A nanobody against a Cyclophyllidea dynein light chain

The starting design was a 120-residue nanobody that sat across a helix of a dynein light chain from Cyclophyllidea and reached onto the loop and strand beside it. The structures and binding effects described here all came from computation, with nothing measured in the lab.

Target sequence: MKMASRYNRGRHSGKVYDITISIADMSKKMQDFIIEQVVECLNKGWHPKKMCRFIRERCNEKYGPSWDCFVSREYYGSFAYVPRHLIGFELNGLSFLIFKGT

Starting nanobody: QVQLQESGGGLVQAGGSLRLSCAASGSISRIIQRGWYRQAPGKQRELLASIYSSGRTDYADSVKDRFTISRDNAKNTVYLQINSLKPEDTAVYYCNSVAFDDSGILRDYWGQGTQVTVSS

Computed backbone of the complex, before any changes:
């Protein structure tokens, strides 16, 4: 979290991956898998649309269908999902919502 | 508290090779990725190689055929083999690890850097 030095030298070791989990109904192992996919997407420099497709496909492959991924600056909604299969996080001013549909 | 310690840098002639090492100490769990970056004077830091918790690897196009990332989980160590070195590879090389801390916050951990200097 805190990388800043108290010294006034213009030195900042900013976070490489500024990802904040906002909601999780999900095991830590599954969260870690999903965040690994997000990090890989960021390293590749992909557009959020492609990121969502990639993450969805990786989740389907690893944990079975039917996963959905949404990305937006702001969202409102209500939906059913398989219990213990929901994660939401903030990244670069965008909200990602990923869940396994019923 | 995670600490990363790099070694293996130095001066080498063009065409030579070096093997960089990065040992992680302390309690580090929930690792997402380990990687290697470099930064030459006046340039932005460049991601060179990644190894994910799953074991998948990825490389920047500029080094894809010359650099190899690997790990030894028993030693908590990641390596970068850098072959066919060119003067333009001269930079400080940094080891990085990305993991959730005990509070569930995703954090970057950085080594101090090791200088690689390639003479022509």
């Amino acid at each position: 979290m805190k990388m800043a030095s108290r010294y006034n030298r213009g030195r900042h070791s900013g976070k490489v991956y500024d990802i904040t989990i906002s909601i999780a109904d999900m095991s830590k192992k599954m969260q870690d898998f999903i965040i690994e996919q997000v990090v890989e997407c960021l390293n590749k420099g992909w557009h959020p649309k492609k990121m969502c497709r990639f993450i969805r496909e990786r989740c389907n492959e690893k944990y079975g269908p039917s996963w959905d991924c949404f990305v937006s600056r702001e969202y409102y909604g209500s939906f059913a999902y398989v219990p213990r299969h929901l994660i939401g996080f903030e990244l670069n001013g965008l909200s990602f919502l990923i869940f396994k549909g019923t | 508290q995670v600490q990363l310690q790099e070694s293996g840098g130095g001066l080498v002639q063009a065409g030579g090779s070096l093997r960089l090492s990065c040992a992680a100490s302390g309690s580090i769990s929930r690792i997402i990725q380990r990687g290697w970056y470099r930064q030459a004077p006046g340039k932005q830091r460049e991601l060179l190689a990644s190894i994910y918790s799953s074991g998948r690897t990825d490389y920047a196009d500029s080094v894809k055929d010359r650099f190899t990332i690997s790990r030894d989980n028993a030693k908590n160590t990641v390596y970068l083999q850098i072959n066919s070195l060119k003067p333009e590879d001269t930079a400080v090389y940094y080891c990085n690890s990305v993991a959730f801390d005990d509070s569930g916050i995703l954090r970057d951990y950085w080594g101090q850097g090791t200088q690689v200097t390639v003479s022509s």

Numbering is sequential along each chain, not by an antibody scheme, and residues are the binder's unless marked as the target's. In CDR1, Arg30 paired with target Asp32, Ile32 lay against the helix, and Gln33 hydrogen-bonded to target Tyr17 and Asn43. CDR2 met target Glu36, Glu40, Asn43 and Lys44 farther along the helix, while CDR3 covered the target stretch from Lys15 to Ile21. Each round mutated the template, meaning the best design so far.

In round 1, Y52T+S53K+R56Q seemed to hurt predicted binding badly. Thr52 still touched target Glu36 and Glu40 but lacked the tyrosine's hydrogen bond to target Asn43, and Lys53 only grazed the helix. Gln56 traded a salt bridge with target Glu40 for a hydrogen bond to target Arg58, and the nanobody shifted. Giving up a charge pair on this acidic face may have contributed.

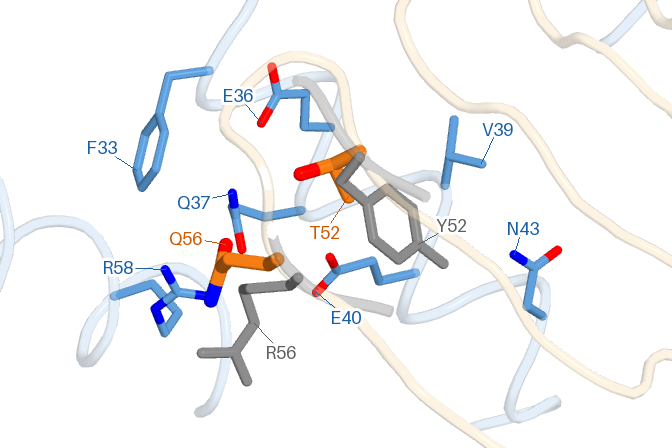
Y52T and R56Q near target Glu36, Glu40, Asn43 and Arg58, with old side chains gray, new ones orange and target residues blue. In every panel, a dashed line is a polar contact in that particular model; the discussion ignores those that don't recur across predictions.

The I32N+S50A+D108N substitutions of round 2 sharply reduced predicted affinity. Ile32 had rested on target Asp32, Ile35, Glu36 and Val39, whereas Asn32 just brushed target Glu36, perhaps because an amide suits that partly hydrophobic patch poorly. Asn108 bonded to the backbone of target Lys15 instead of Val16, and position 50 stayed marginal. The pose moved, and Gln33 lost both hydrogen bonds.

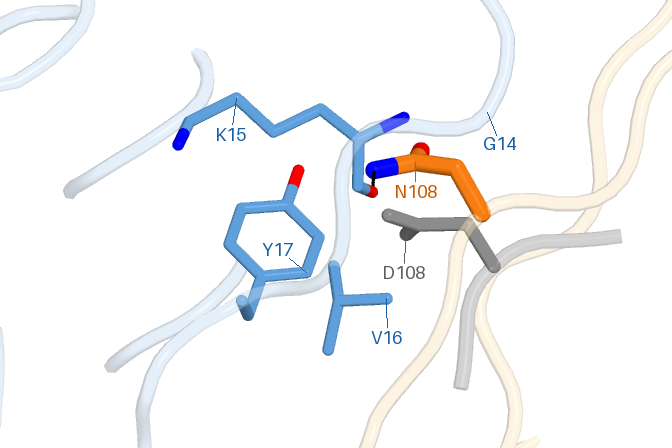
D108N beside target Lys15, Val16 and Tyr17.

Round 3, Q33F+Y52F+D108L, was a large predicted regression from the template. Each mutation removed a polar group: Phe33 could not hydrogen-bond to target Tyr17 or Asn43, Phe52 kept only its contact with target Glu36, and Leu108 left the backbone of target Val16 to lean on target Tyr17. The new contacts in the shifted pose apparently did not repay those losses.

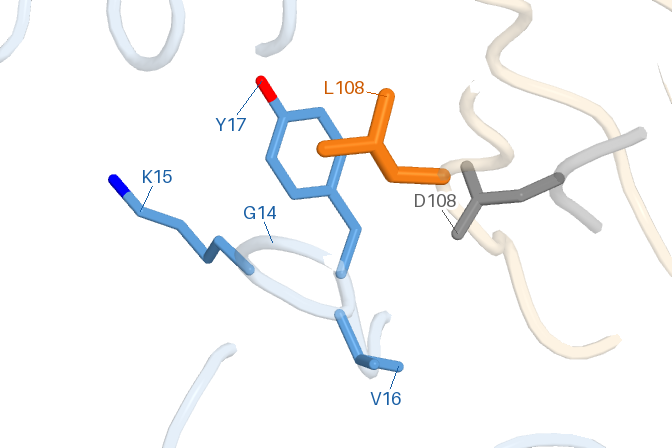
D108L and the target loop from Gly14 to Tyr17.

Under R30Y, in round 4, predicted affinity went down steeply. Tyr30 stayed against target Lys28 but gave up the salt bridge to target Asp32. The nanobody moved, Gln33 lost its hydrogen bonds, and Phe100 came off target Ile21. As a lone mutation, this suggested that the arginine's charge pair helped hold the pose and outweighed any repulsion from target Lys28.

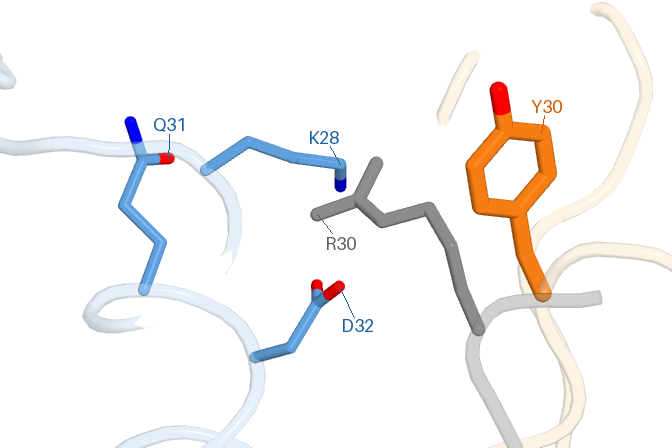
R30Y near target Lys28, Gln31 and Asp32.

In round 5, I32V+Y52R+I105T appeared to do modelled binding serious harm. Valine shortened a side chain seated on the helix, arginine replaced the ring over target Glu36 and Glu40, and Ile105 had had no regular partner. The variant could not be placed reliably, so its new contacts were unknown.

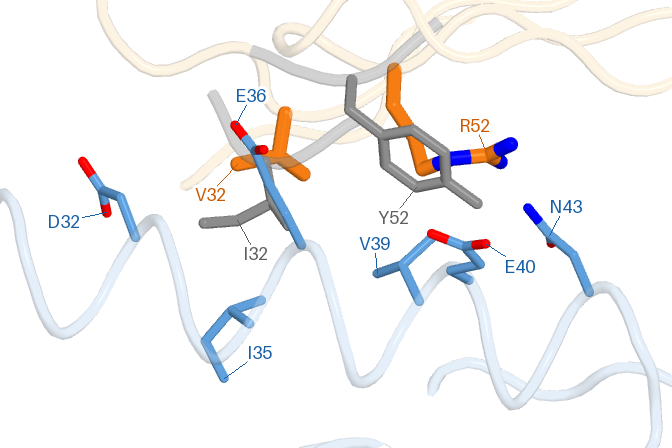
Y52R and I32V facing target Ile35, Glu36, Val39 and Glu40.

The I105L substitution of round 6 reduced predicted affinity. Neither side chain touched the target consistently, although Phe100 lost target Ile21 and Asp108 lost its bond to the backbone of target Val16. Contacts at position 105 did not explain the result, and an indirect effect on the shape of CDR3 was only a possibility.

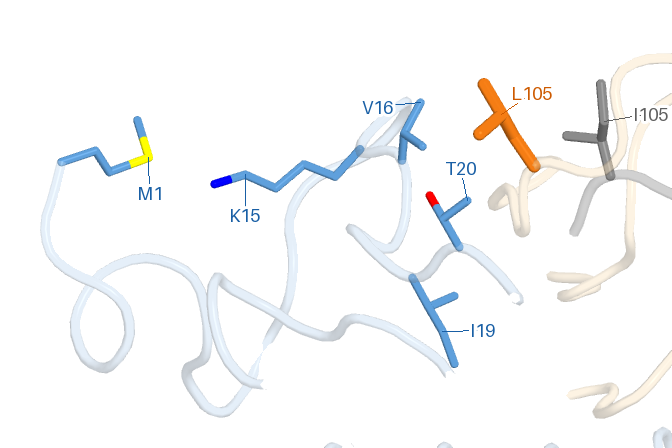
I105L with target Lys15, Val16, Ile19 and Thr20.

Round 7, R30L+S54F+F100W, was computed to fall far behind the template, with no dependable pose. Leucine could not pair with target Asp32, and Phe54 lacked the hydroxyl that had bonded to target Glu36. Tryptophan may also have been too bulky where Phe100 had fitted against target Ile21, Asp32 and Ile35.

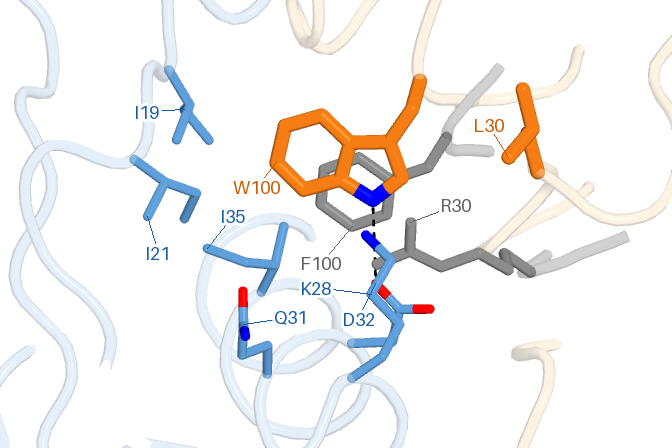
F100W and R30L near target Ile21, Lys28, Asp32 and Ile35.

Under Y52F+R56S+D108I, in round 8, expected affinity dropped a long way. Phe52 lost the bond to target Asn43 but reached target Val39. Ser56 gave up the salt bridge to target Glu40, and Ile108 left target Val16 for contacts with target Tyr17 and the Lys15 backbone. The pose shifted, plausibly because two charged anchors went at once.

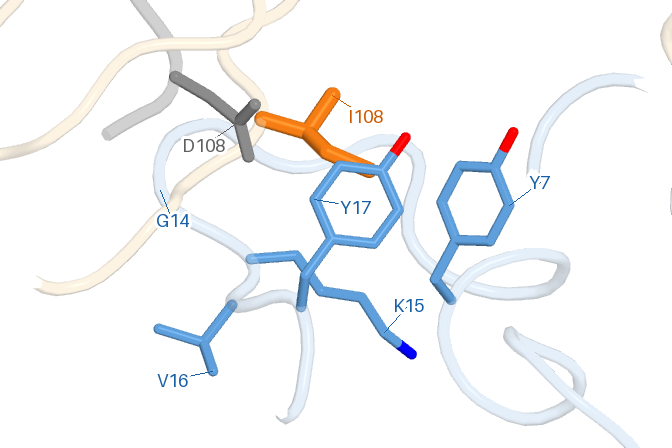
D108I among target Tyr7, Lys15, Val16 and Tyr17.

In round 9, R30Y+I32P+L106F seemed very damaging to predicted binding, and no trustworthy complex emerged. R30Y had already been costly alone. Proline may additionally have distorted CDR1, while phenylalanine put a larger, flat side chain where Leu106 had met target Ile19 and Ile35.

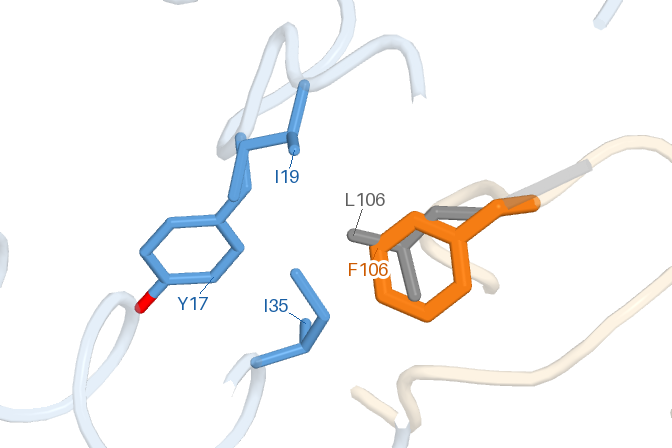
L106F, with the variant laid onto the template's pose, near target Tyr17, Ile19 and Ile35.

The I32H+Y52E+D58S substitutions of round 10 greatly reduced modelled affinity and left the pose uncertain. Histidine made a hydrophobic contact residue more polar, and serine removed the charge that had paired with target Lys44. In the old pose, Glu52 would have faced target Glu36 and Glu40, a likely source of repulsion. The starting design remained the template.

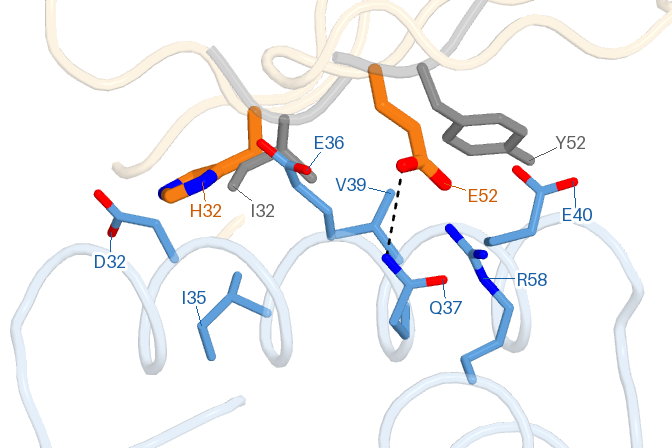
I32H and Y52E by target Ile35, Glu36, Val39 and Glu40.

Round 11, Y52F+S53P+R107N, was a predicted improvement on the template. Phe52 added target Val39 to its contacts and lost the bond to target Asn43, which Ser50 picked up as the pose adjusted. Pro53 settled against target Glu36, which serine had only grazed, and Asn107 lightly touched target Lys15 where arginine had had no steady partner. Leu106 left target Ile35 but gained a backbone bond to target Lys15, while Ser54 lost its backbone bond to target Glu36. A closer fit of CDR2 on the helix was a plausible cause, though no mutation could be credited alone, and Y52F had also appeared in two poor variants. All three were carried forward.

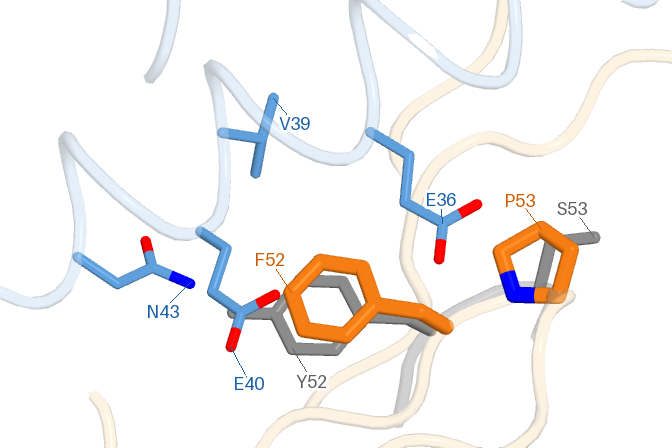
Y52F and S53P against target Glu36, Val39, Glu40 and Asn43.

Under P53S+D101T+N107R, in round 12, predicted affinity went down. The restored Ser53 hydrogen-bonded to target Glu36 and Arg107 paired with target Asp18, while position 101 still had no regular contact. But the pose moved, breaking the bonds from Ser50 to target Asn43 and from Leu106 to target Lys15. This hinted that Pro53 or Asn107 had been useful, although D101T clouded the comparison.

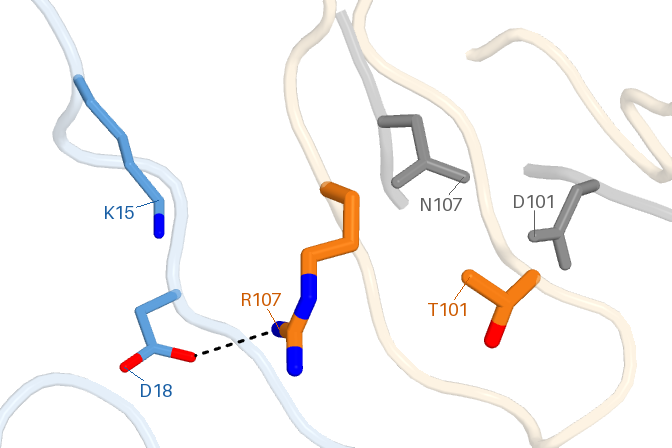
N107R and D101T with target Lys15 and Asp18.

In round 13, F52L+R56F+L106F looked severely harmful to computed binding. It removed the ring lying across target Glu36, Val39 and Glu40, abolished the salt bridge to target Glu40, and enlarged the residue on target Ile19. Without a reliable pose, the blame could not be divided.

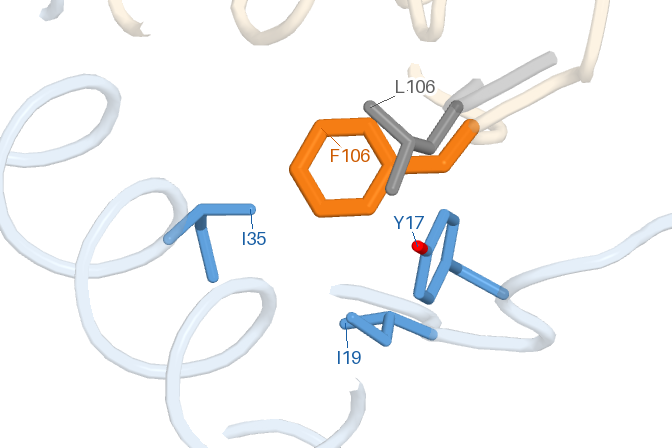
L106F beside target Tyr17, Ile19 and Ile35, with the variant superimposed on the template's pose.

The R30I+R56I+L106Q substitutions of round 14 cut predicted affinity heavily, again without a credible pose. Both arginines that had paired with target Asp32 and Glu40 became hydrophobic, while the leucine on target Ile19 became polar. The chemistry was probably mismatched in both regions.

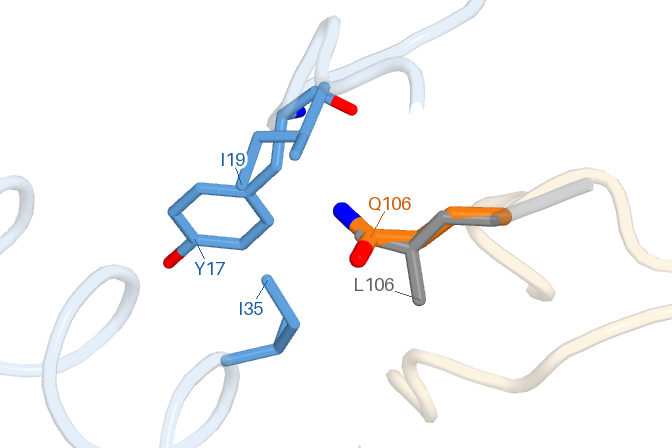
L106Q near target Tyr17, Ile19 and Ile35, with the variant overlaid on the template's pose.

Round 15, R30Y+P53R+F100M, was a large step back from the template in the predictions. Tyr30 again lost the salt bridge to target Asp32. Arg53, despite its complementary charge, only skimmed target Asp32 and Glu36, and Met100 kept target Ile21 and Ile35 but not Asp32. New contacts elsewhere, including a salt bridge from Arg56 to target Glu36, evidently did not compensate.

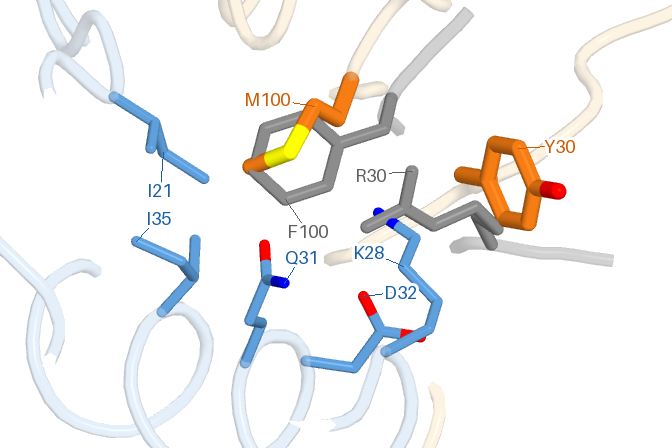
F100M and R30Y around target Ile21, Lys28, Asp32 and Ile35.

Under D58F, in round 16, predicted affinity went up. Asp58 had formed a salt bridge with target Lys44, whereas Phe58 lay against both target Asn43 and Lys44, and Gln33 gained packing against target Tyr17. Exposed salt bridges often contribute little, and a lysine's long aliphatic stem offers a ring a good surface, which may explain the gain. Phe58 joined the template.

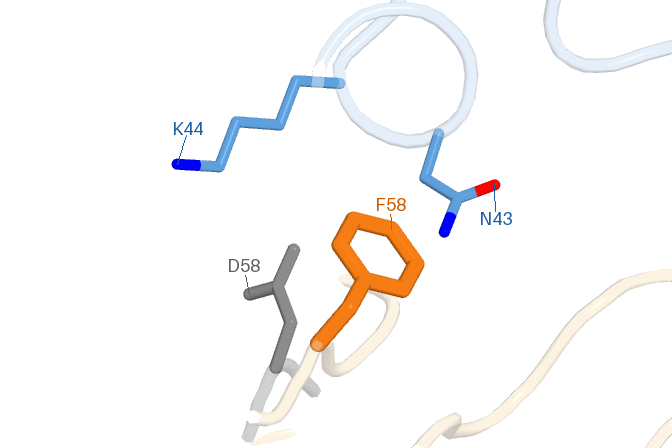
D58F next to target Asn43 and Lys44.

In round 17, F58Y+F100K+L106N seemed to weaken predicted binding drastically, and the variant had no convincing placement. Tyr58 added only a hydroxyl, but Lys100 and Asn106 put a charge and an amide where hydrophobic side chains had covered target Ile19, Ile21 and Ile35. Those two were the likelier cause, though neither was tested alone.

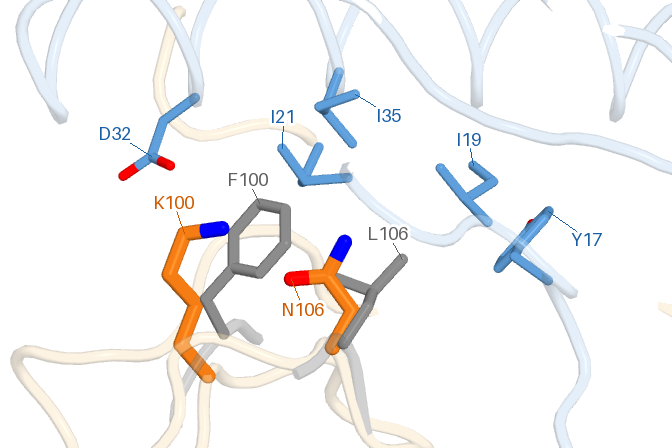
L106N and F100K, with the variant laid onto the template's pose, near target Ile19, Ile21 and Ile35.

The best design overall was that of round 16, carrying Y52F+S53P+D58F+R107N. It was predicted to bind far better than the start, and its interface was modelled with confidence.

Final nanobody: QVQLQESGGGLVQAGGSLRLSCAASGSISRIIQRGWYRQAPGKQRELLASIFPSGRTFYADSVKDRFTISRDNAKNTVYLQINSLKPEDTAVYYCNSVAFDDSGILNDYWGQGTQVTVSS

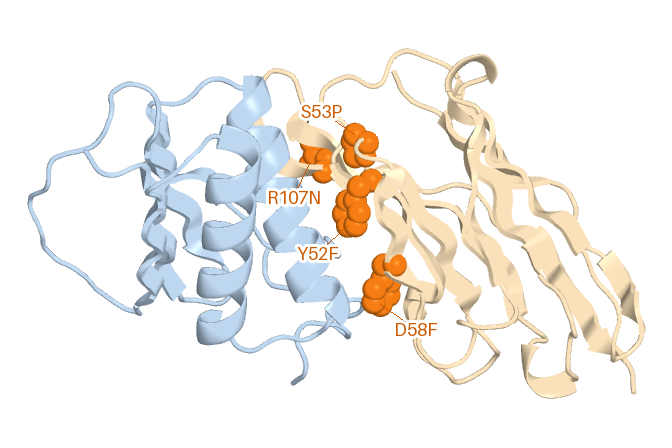
The whole final complex, with the target pale blue, the binder pale orange and the side chains changed by Y52F+S53P+D58F+R107N as orange spheres.

The predictions favored a binder that met the helix's acids with arginines and covered its nonpolar surfaces closely. That meant Arg30 on target Asp32, Arg56 on target Glu40, the hydrophobic Ile32, Phe52 and Pro53 along the helix, and an aromatic ring at position 58 over target Asn43 and Lys44. Beside the helix, they favored the hydrophobic Phe100 and Leu106 on the target's isoleucines. Polar side chains belonged where they had partners: Gln33 with target Tyr17 and Asn43, Ser50 with target Asn43, and Asp108 with the backbone of target Val16. Of these preferences, only Arg30 and Phe58 rested on single mutations, and the rest were inferred from combinations and contacts. The predictions argued against removing either arginine, making the hydrophobic contacts polar, stripping the hydrogen-bonding groups at positions 33 and 108, or assuming that a residue without steady contacts, such as Ile105, was free to change.